# Fitting a helical minibinder to a Legionella coiled coil

A surface that mixes greasy side chains with charged ones poses a chemical problem: a binder must bury the former without stranding the latter away from water or a partner. Our target, a coiled-coil protein from *Legionella israelensis* (possibly a single domain of it), offers such a surface to a 70-residue minibinder with two helices.

Target sequence: MNKKTEPLINLLDADTHDNIIRLQQKLKGLKTEISVKLESLTKEHEEYKYLQQLAEEVDIAIQQIENLMNRPITDDEADTIYNNVPMEEFSKKIANRVKEISRLKEKF

Starting binder sequence: MKKLTKKERRKAVQKIIKYFNDKGKKLMEKVAKKEYGDSPEVDELVQEMIDMLILEGLQMILDVAKEKNQ

Folding the sequences together gives this model.
Amino acid sequence: MNKKTEPLINLLDADTHDNIIRLQQKLKGLKTEISVKLESLTKEHEEYKYLQQLAEEVDIAIQQIENLMNRPITDDEADTIYNNVPMEEFSKKIANRVKEISRLKEKF
Amino acid sequence: MKKLTKKERRKAVQKIIKYFNDKGKKLMEKVAKKEYGDSPEVDELVQEMIDMLILEGLQMILDVAKEKNQ
Repeated sequence: MNKKTEPLINLLDADTHDNIIRLQQKLKGLKTEISVKLESLTKEHEEYKYLQQLAEEVDIAIQQIENLMNRPITDDEADTIYNNVPMEEFSKKIANRVKEISRLKEKF
Repeated sequence: MKKLTKKERRKAVQKIIKYFNDKGKKLMEKVAKKEYGDSPEVDELVQEMIDMLILEGLQMILDVAKEKNQ
């Protein structure tokens, strides 16, 4: 049966797929930890508003990952991806992350 | 140029994504090991950076697809 679209998750190699699933599981675990801590605090506690905001940010991140993975990809979009690899932009992102690693000891 | 079959296209996109993620991950892990050695605290931070690089790369790929297929 010919399908016009498939979700982005179907276009990932196994290692990339596993990495994203692990990240989503880590975020869900973090949300649970925050929820447990909020149950132990009163709403007047200084940390309550901070933890509530953090839980919301974690929820947004979880939803953004889910939306990304389930984004429908057409055959034309897949062709475009294959033919228009953003090589320079990828290289810049990698280089920036390497610079961040070199700066980690300055934060200690 | 002849269009790829759906199966061939899927594999080609998978290879491109794997190539960039592996290259970024390997380089970041190599630099961290060279500069800090075996440090569980640094390894955790580097893994978080790798996770973010992967997501950024996927979003960048989708932005290209969206821009050229509007």

All structures and outcomes here are model predictions, untested by experiment. Each trial alters the best design so far, called the reference. Changed residues always belong to the binder.

## 1. Tyr36Phe

Tyr36Phe likely makes the binder tighter than the reference, here the starting design. At the end of the first helix, tyrosine hydrogen-bonds to the backbone of target Ile101 and rests against Ile101 and Lys105. Phenylalanine gives up that bond and lies against target Leu104 and Lys105, suggesting that this spot suits a purely nonpolar ring. The change carries forward.

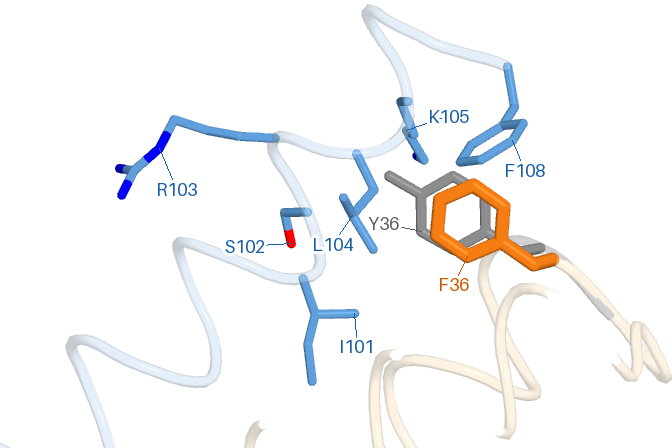
Tyr36Phe near target Ile101, Leu104 and Lys105, with the old side chain gray, the new one orange and target residues blue. In every panel, a dashed line is a polar contact in that particular model; the discussion ignores those that don't recur across predictions.

## 2. Asn21Lys + Leu27Met

With Asn21Lys + Leu27Met, predicted affinity falls far below the reference. Lys21 keeps asparagine's hydrogen bond to target Thr16 and adds a salt bridge to Asp13, while position 27 trades target Val98 for Ile94. These reasonable-looking contacts do not explain the drop.

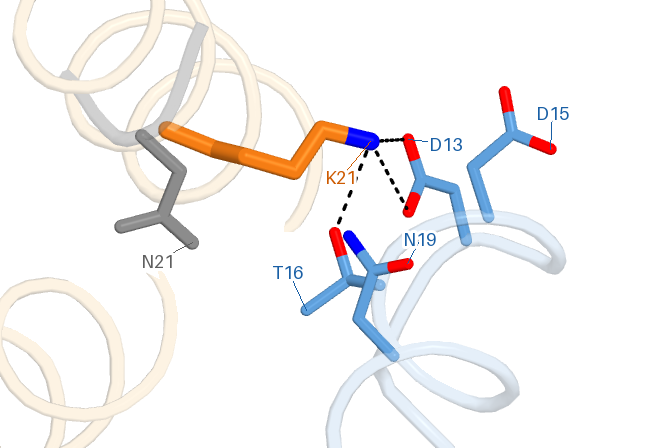
Asn21Lys beside target Asp13, Asp15, Thr16 and Asn19.

## 3. Leu55Val

Leu55Val gives what is likely a poorer binder than the reference. From the second helix, leucine reaches target Ile20, Leu23 and Ile65. Valine touches only Ile65, so it is probably too short to fill this hydrophobic patch.

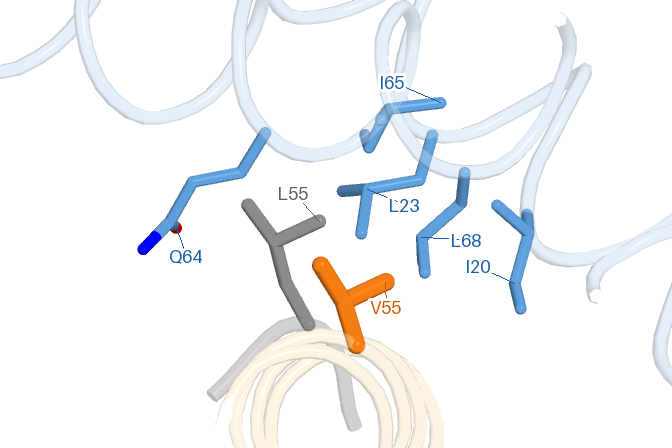
Leu55Val among target Ile20, Leu23, Ile65 and Leu68.

## 4. Ile17Glu + Met52Glu

Ile17Glu + Met52Glu is probably a much worse binder. Glu17 keeps isoleucine's contact with target Leu12 and adds hydrogen bonds to Thr16 and the Asp13 backbone. Position 52 leaves target Leu23 for a salt bridge with Arg97. Shedding water from the new carboxylates may cost more than these bonds repay, though the pair cannot be separated here.

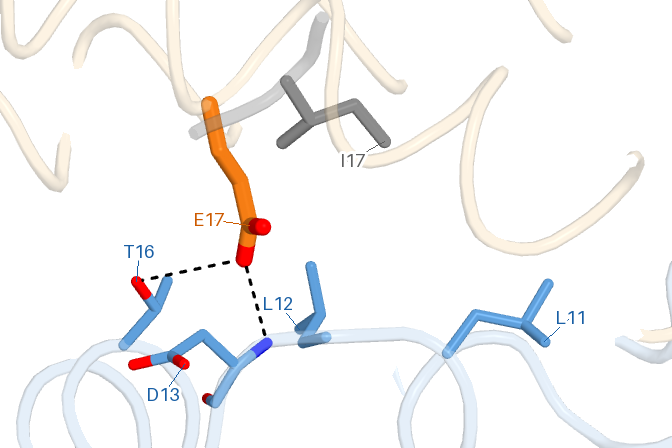
Ile17Glu beside target Leu11, Leu12, Asp13 and Thr16.

## 5. Tyr19Phe + Lys66Glu

With Tyr19Phe + Lys66Glu present, the binder's hold is predicted to loosen. Neither ring at position 19 makes a lasting target contact. Lys66 only grazes target Arg71, whereas Glu66 forms a salt bridge with it. That looks favorable, so the local contacts leave the loss unexplained.

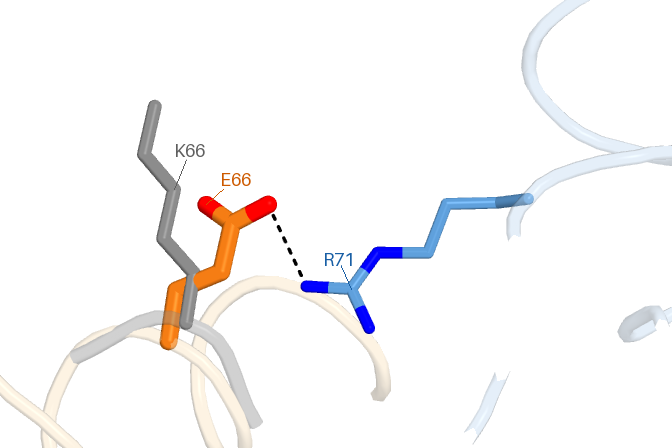
Lys66Glu next to target Arg71.

## 6. Ile61Gly + Lys66Glu

Ile61Gly + Lys66Glu likely makes the binder tighter than the reference. Ile61 sits against target Ile81 and Phe90, glycine scarcely reaches Ile81, and this time Glu66 has no consistent partner. Elsewhere, binder Leu4 moves from target Tyr82 to Asp75 and Asp79.

Glycine usually destabilizes a helix, but removing bulk may let the binder settle differently. Neither change is tested alone, and both carry forward.

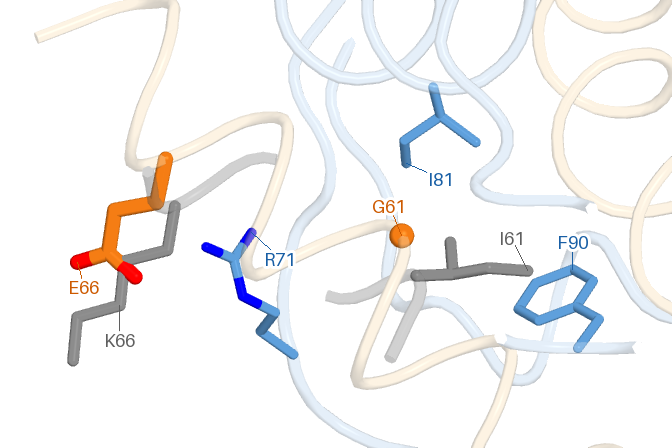
Ile61Gly and Lys66Glu with target Arg71, Ile81 and Phe90.

## 7. Gln14His + Ala32His

Predicted affinity after Gln14His + Ala32His is sharply diminished, and the binder can no longer be placed reliably. In the reference's first helix, Gln14 hydrogen-bonds to target Asp13 and the Leu11 backbone, while Ala32 nestles against target Ile101. A histidine ring could disrupt either arrangement.

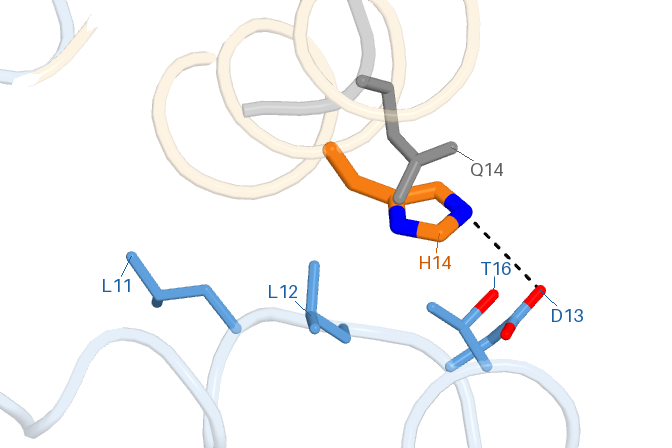
Gln14His near target Leu11, Leu12, Asp13 and Thr16.

## 8. Lys23Val + Asp51Ser

Lys23Val + Asp51Ser is likely far poorer than the reference. Position 23 only brushes target Ile94, before and after. Asp51 leans on target Asn19, while the shorter serine merely skims Asn19, Ile20 and Leu23. The salt bridge from binder Lys2 to target Asp79 also disappears, hinting at a wider shift.

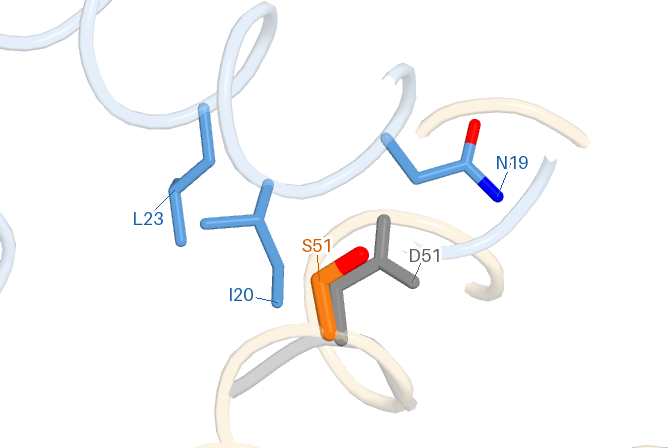
Asp51Ser facing target Asn19, Ile20 and Leu23.

## 9. Ile17Glu

On its own, Ile17Glu is probably a neutral change. Isoleucine now touches target Thr16, whereas glutamate contacts Leu12 and Asp13 and hydrogen-bonds to the Asp13 backbone. Nearby, binder Arg10 gains a salt bridge to target Asp13 as binder Gln14 loses its hydrogen bonds, so gains and losses may cancel. The reference keeps isoleucine.

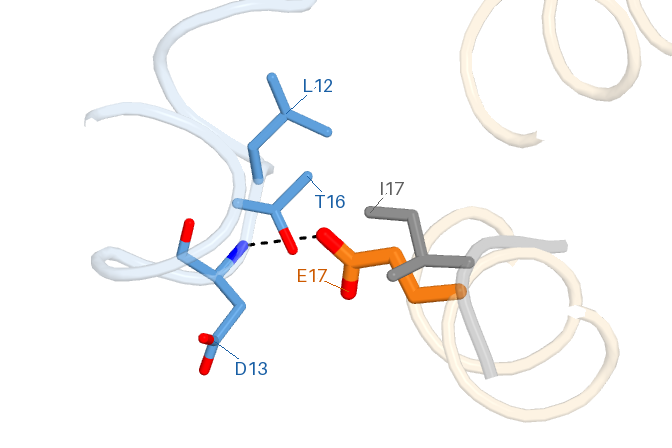
Ile17Glu alongside target Leu12, Asp13 and Thr16.

## 10. Tyr19Met

Once Tyr19Met is present, the hold is expected to loosen greatly, with no dependable binding arrangement. Unlike in trial 5, the reference's Tyr19 now lies against target Met87, Phe90 and Ile94 and hydrogen-bonds to the Met87 backbone. Methionine has neither the flat ring nor the hydroxyl, which plausibly explains the loss.

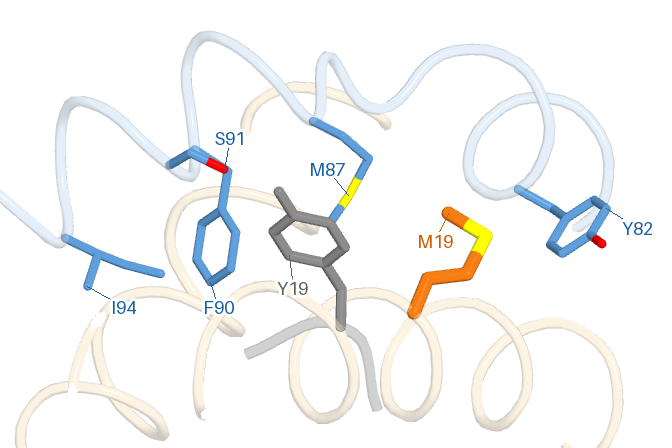
Tyr19Met with target Tyr82, Met87, Phe90, Ser91 and Ile94.

## 11. Gln14Lys + Ala32Ser

Gln14Lys + Ala32Ser likely makes the binder far looser than the reference, and its position becomes uncertain. Lysine cannot reproduce the amide that Gln14 presents to target Leu11 and Asp13, and serine adds a hydroxyl beside the greasy target Ile101. Either could be responsible.

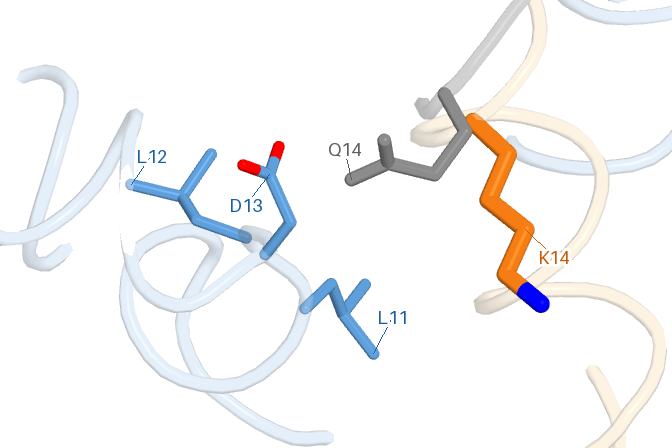
Gln14Lys, laid onto the reference's pose, near target Leu11, Leu12 and Asp13.

## 12. Tyr19His + Gln59Tyr

Under Tyr19His + Gln59Tyr, computed affinity drops steeply. His19 still touches target Met87 and Phe90, but loses Ile94 and hydrogen-bonds to Ser91 instead of the Met87 backbone. Where Gln59 hardly meets target Leu68, tyrosine settles against it and bonds to the Gln64 backbone. The blame cannot be assigned, although every replacement tried at position 19 lacks tyrosine's hydroxyl and accompanies a predicted loss.

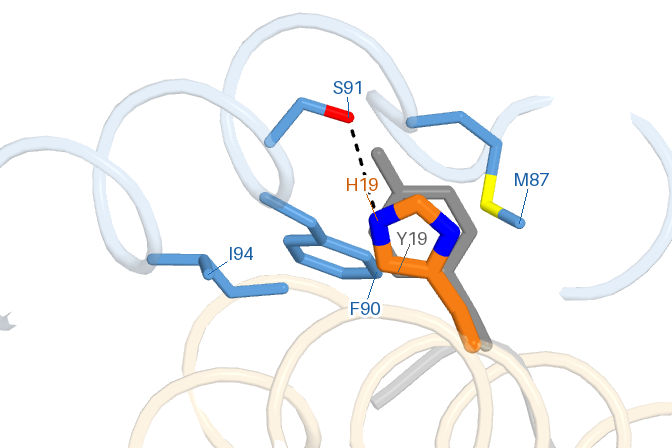
Tyr19His beside target Met87, Phe90, Ser91 and Ile94.

## 13. Ala32Val

Ala32Val yields what is likely a far poorer binder, with no trustworthy placement on the target. This isolates the position facing target Ile101. Valine is nonpolar like alanine, so limited room is a plausible cause, consistent with the histidine and serine variants also being larger.

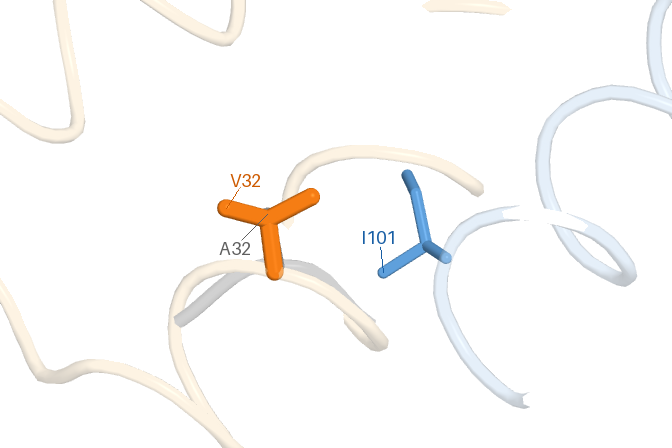
Ala32Val opposite target Ile101.

## 14. Glu56Ser + Leu62Val

Glu56Ser + Leu62Val probably binds much worse, and no convincing complex emerges. In the reference's second helix, Glu56 forms salt bridges with target Lys93 and Arg97, while Leu62 contacts target Arg71, Ile73 and Ile81. Serine removes the charge and valine shortens the reach, and either might matter.

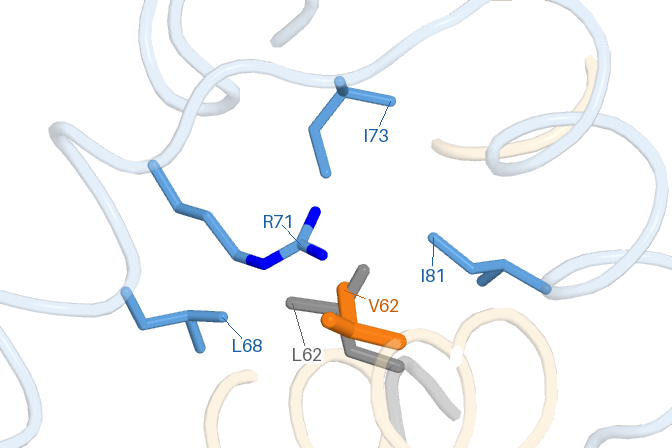
Leu62Val among target Leu68, Arg71, Ile73 and Ile81.

## 15. Ala12Lys + Ile17Phe

Given Ala12Lys + Ile17Phe, the hold is predicted to weaken severely, leaving the binding geometry unresolved. Ala12 tucks against target Ala78, Ile81 and Tyr82, where a long, charged lysine seems hard to accommodate. Phenylalanine may also crowd target Thr16, which Ile17 touches.

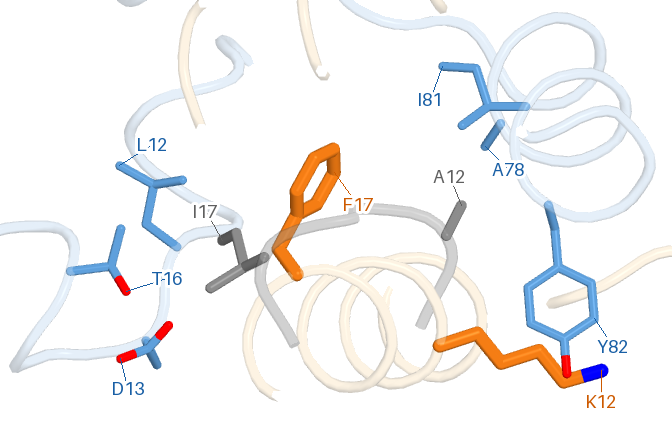
Ala12Lys and Ile17Phe, laid onto the reference's pose, with target Leu12, Asp13, Thr16, Ala78, Ile81 and Tyr82.

## 16. Glu35Arg + Phe36Ile

Glu35Arg + Phe36Ile likely leaves the binder much looser than the reference, without a credible docked structure. Glu35 touches target Lys105 and bonds to it through the binder's backbone, while Phe36 contacts target Leu104. Arginine may repel the lysine, and branched isoleucine may be a poor substitute for a flat ring.

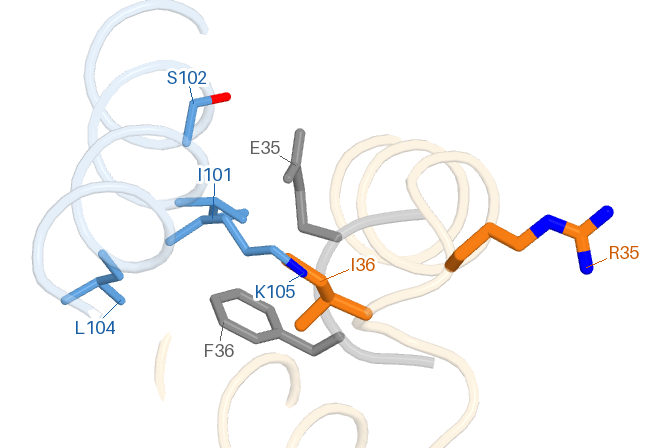
Glu35Arg and Phe36Ile, laid onto the reference's pose, near target Ile101, Ser102, Leu104 and Lys105.

## 17. Leu45Phe + Met52Glu

With Leu45Phe + Met52Glu, predicted affinity improves over the reference. Leu45 has no persistent target contact, but phenylalanine reaches target Leu104, Lys107 and Phe108. Glu52 again exchanges target Leu23 for a salt bridge with Arg97. The ring is an appealing explanation, since Met52Glu accompanied a large loss in trial 4, but neither change is isolated. Both are kept.

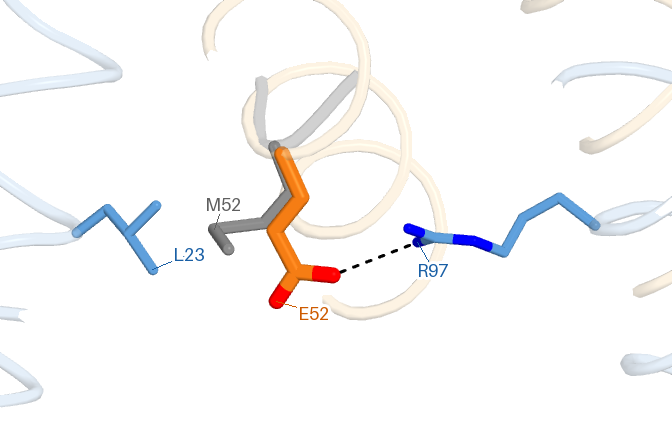
Met52Glu with target Leu23 and Arg97.

## What this target wants

The best design combines Tyr36Phe + Leu45Phe + Met52Glu + Ile61Gly + Lys66Glu. It has a confidently modelled interface and is predicted to bind far better than the start.

Final binder sequence: MKKLTKKERRKAVQKIIKYFNDKGKKLMEKVAKKEFGDSPEVDEFVQEMIDELILEGLQMGLDVAEEKNQ

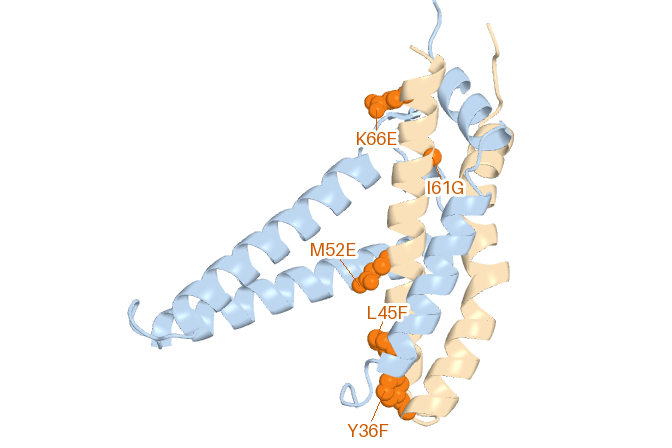
The final complex, with the target pale blue, the binder pale orange and side chains that differ from the start as orange spheres.

The predictions favor aromatic rings at binder positions 36 and 45, against target Leu104 and Phe108, and tyrosine at 19, against target Met87, Phe90 and Ile94. Position 55 prefers leucine's reach toward target Ile20 and Ile65, and position 32 a small alanine against target Ile101.

With evidence only from paired changes, they also favor keeping binder Ala12, Gln14 and Leu62, leaving 61 small, and placing glutamates at 52, 56 and 66 opposite the target's Arg97, Lys93 and Arg71. Binder position 17 accepts isoleucine or glutamate in the one direct comparison.

Avoid crowding the alanines, shortening the interface leucines or replacing Tyr19. Be wary, too, of judging a change by a new salt bridge, since several variants gain one and are still predicted to bind worse.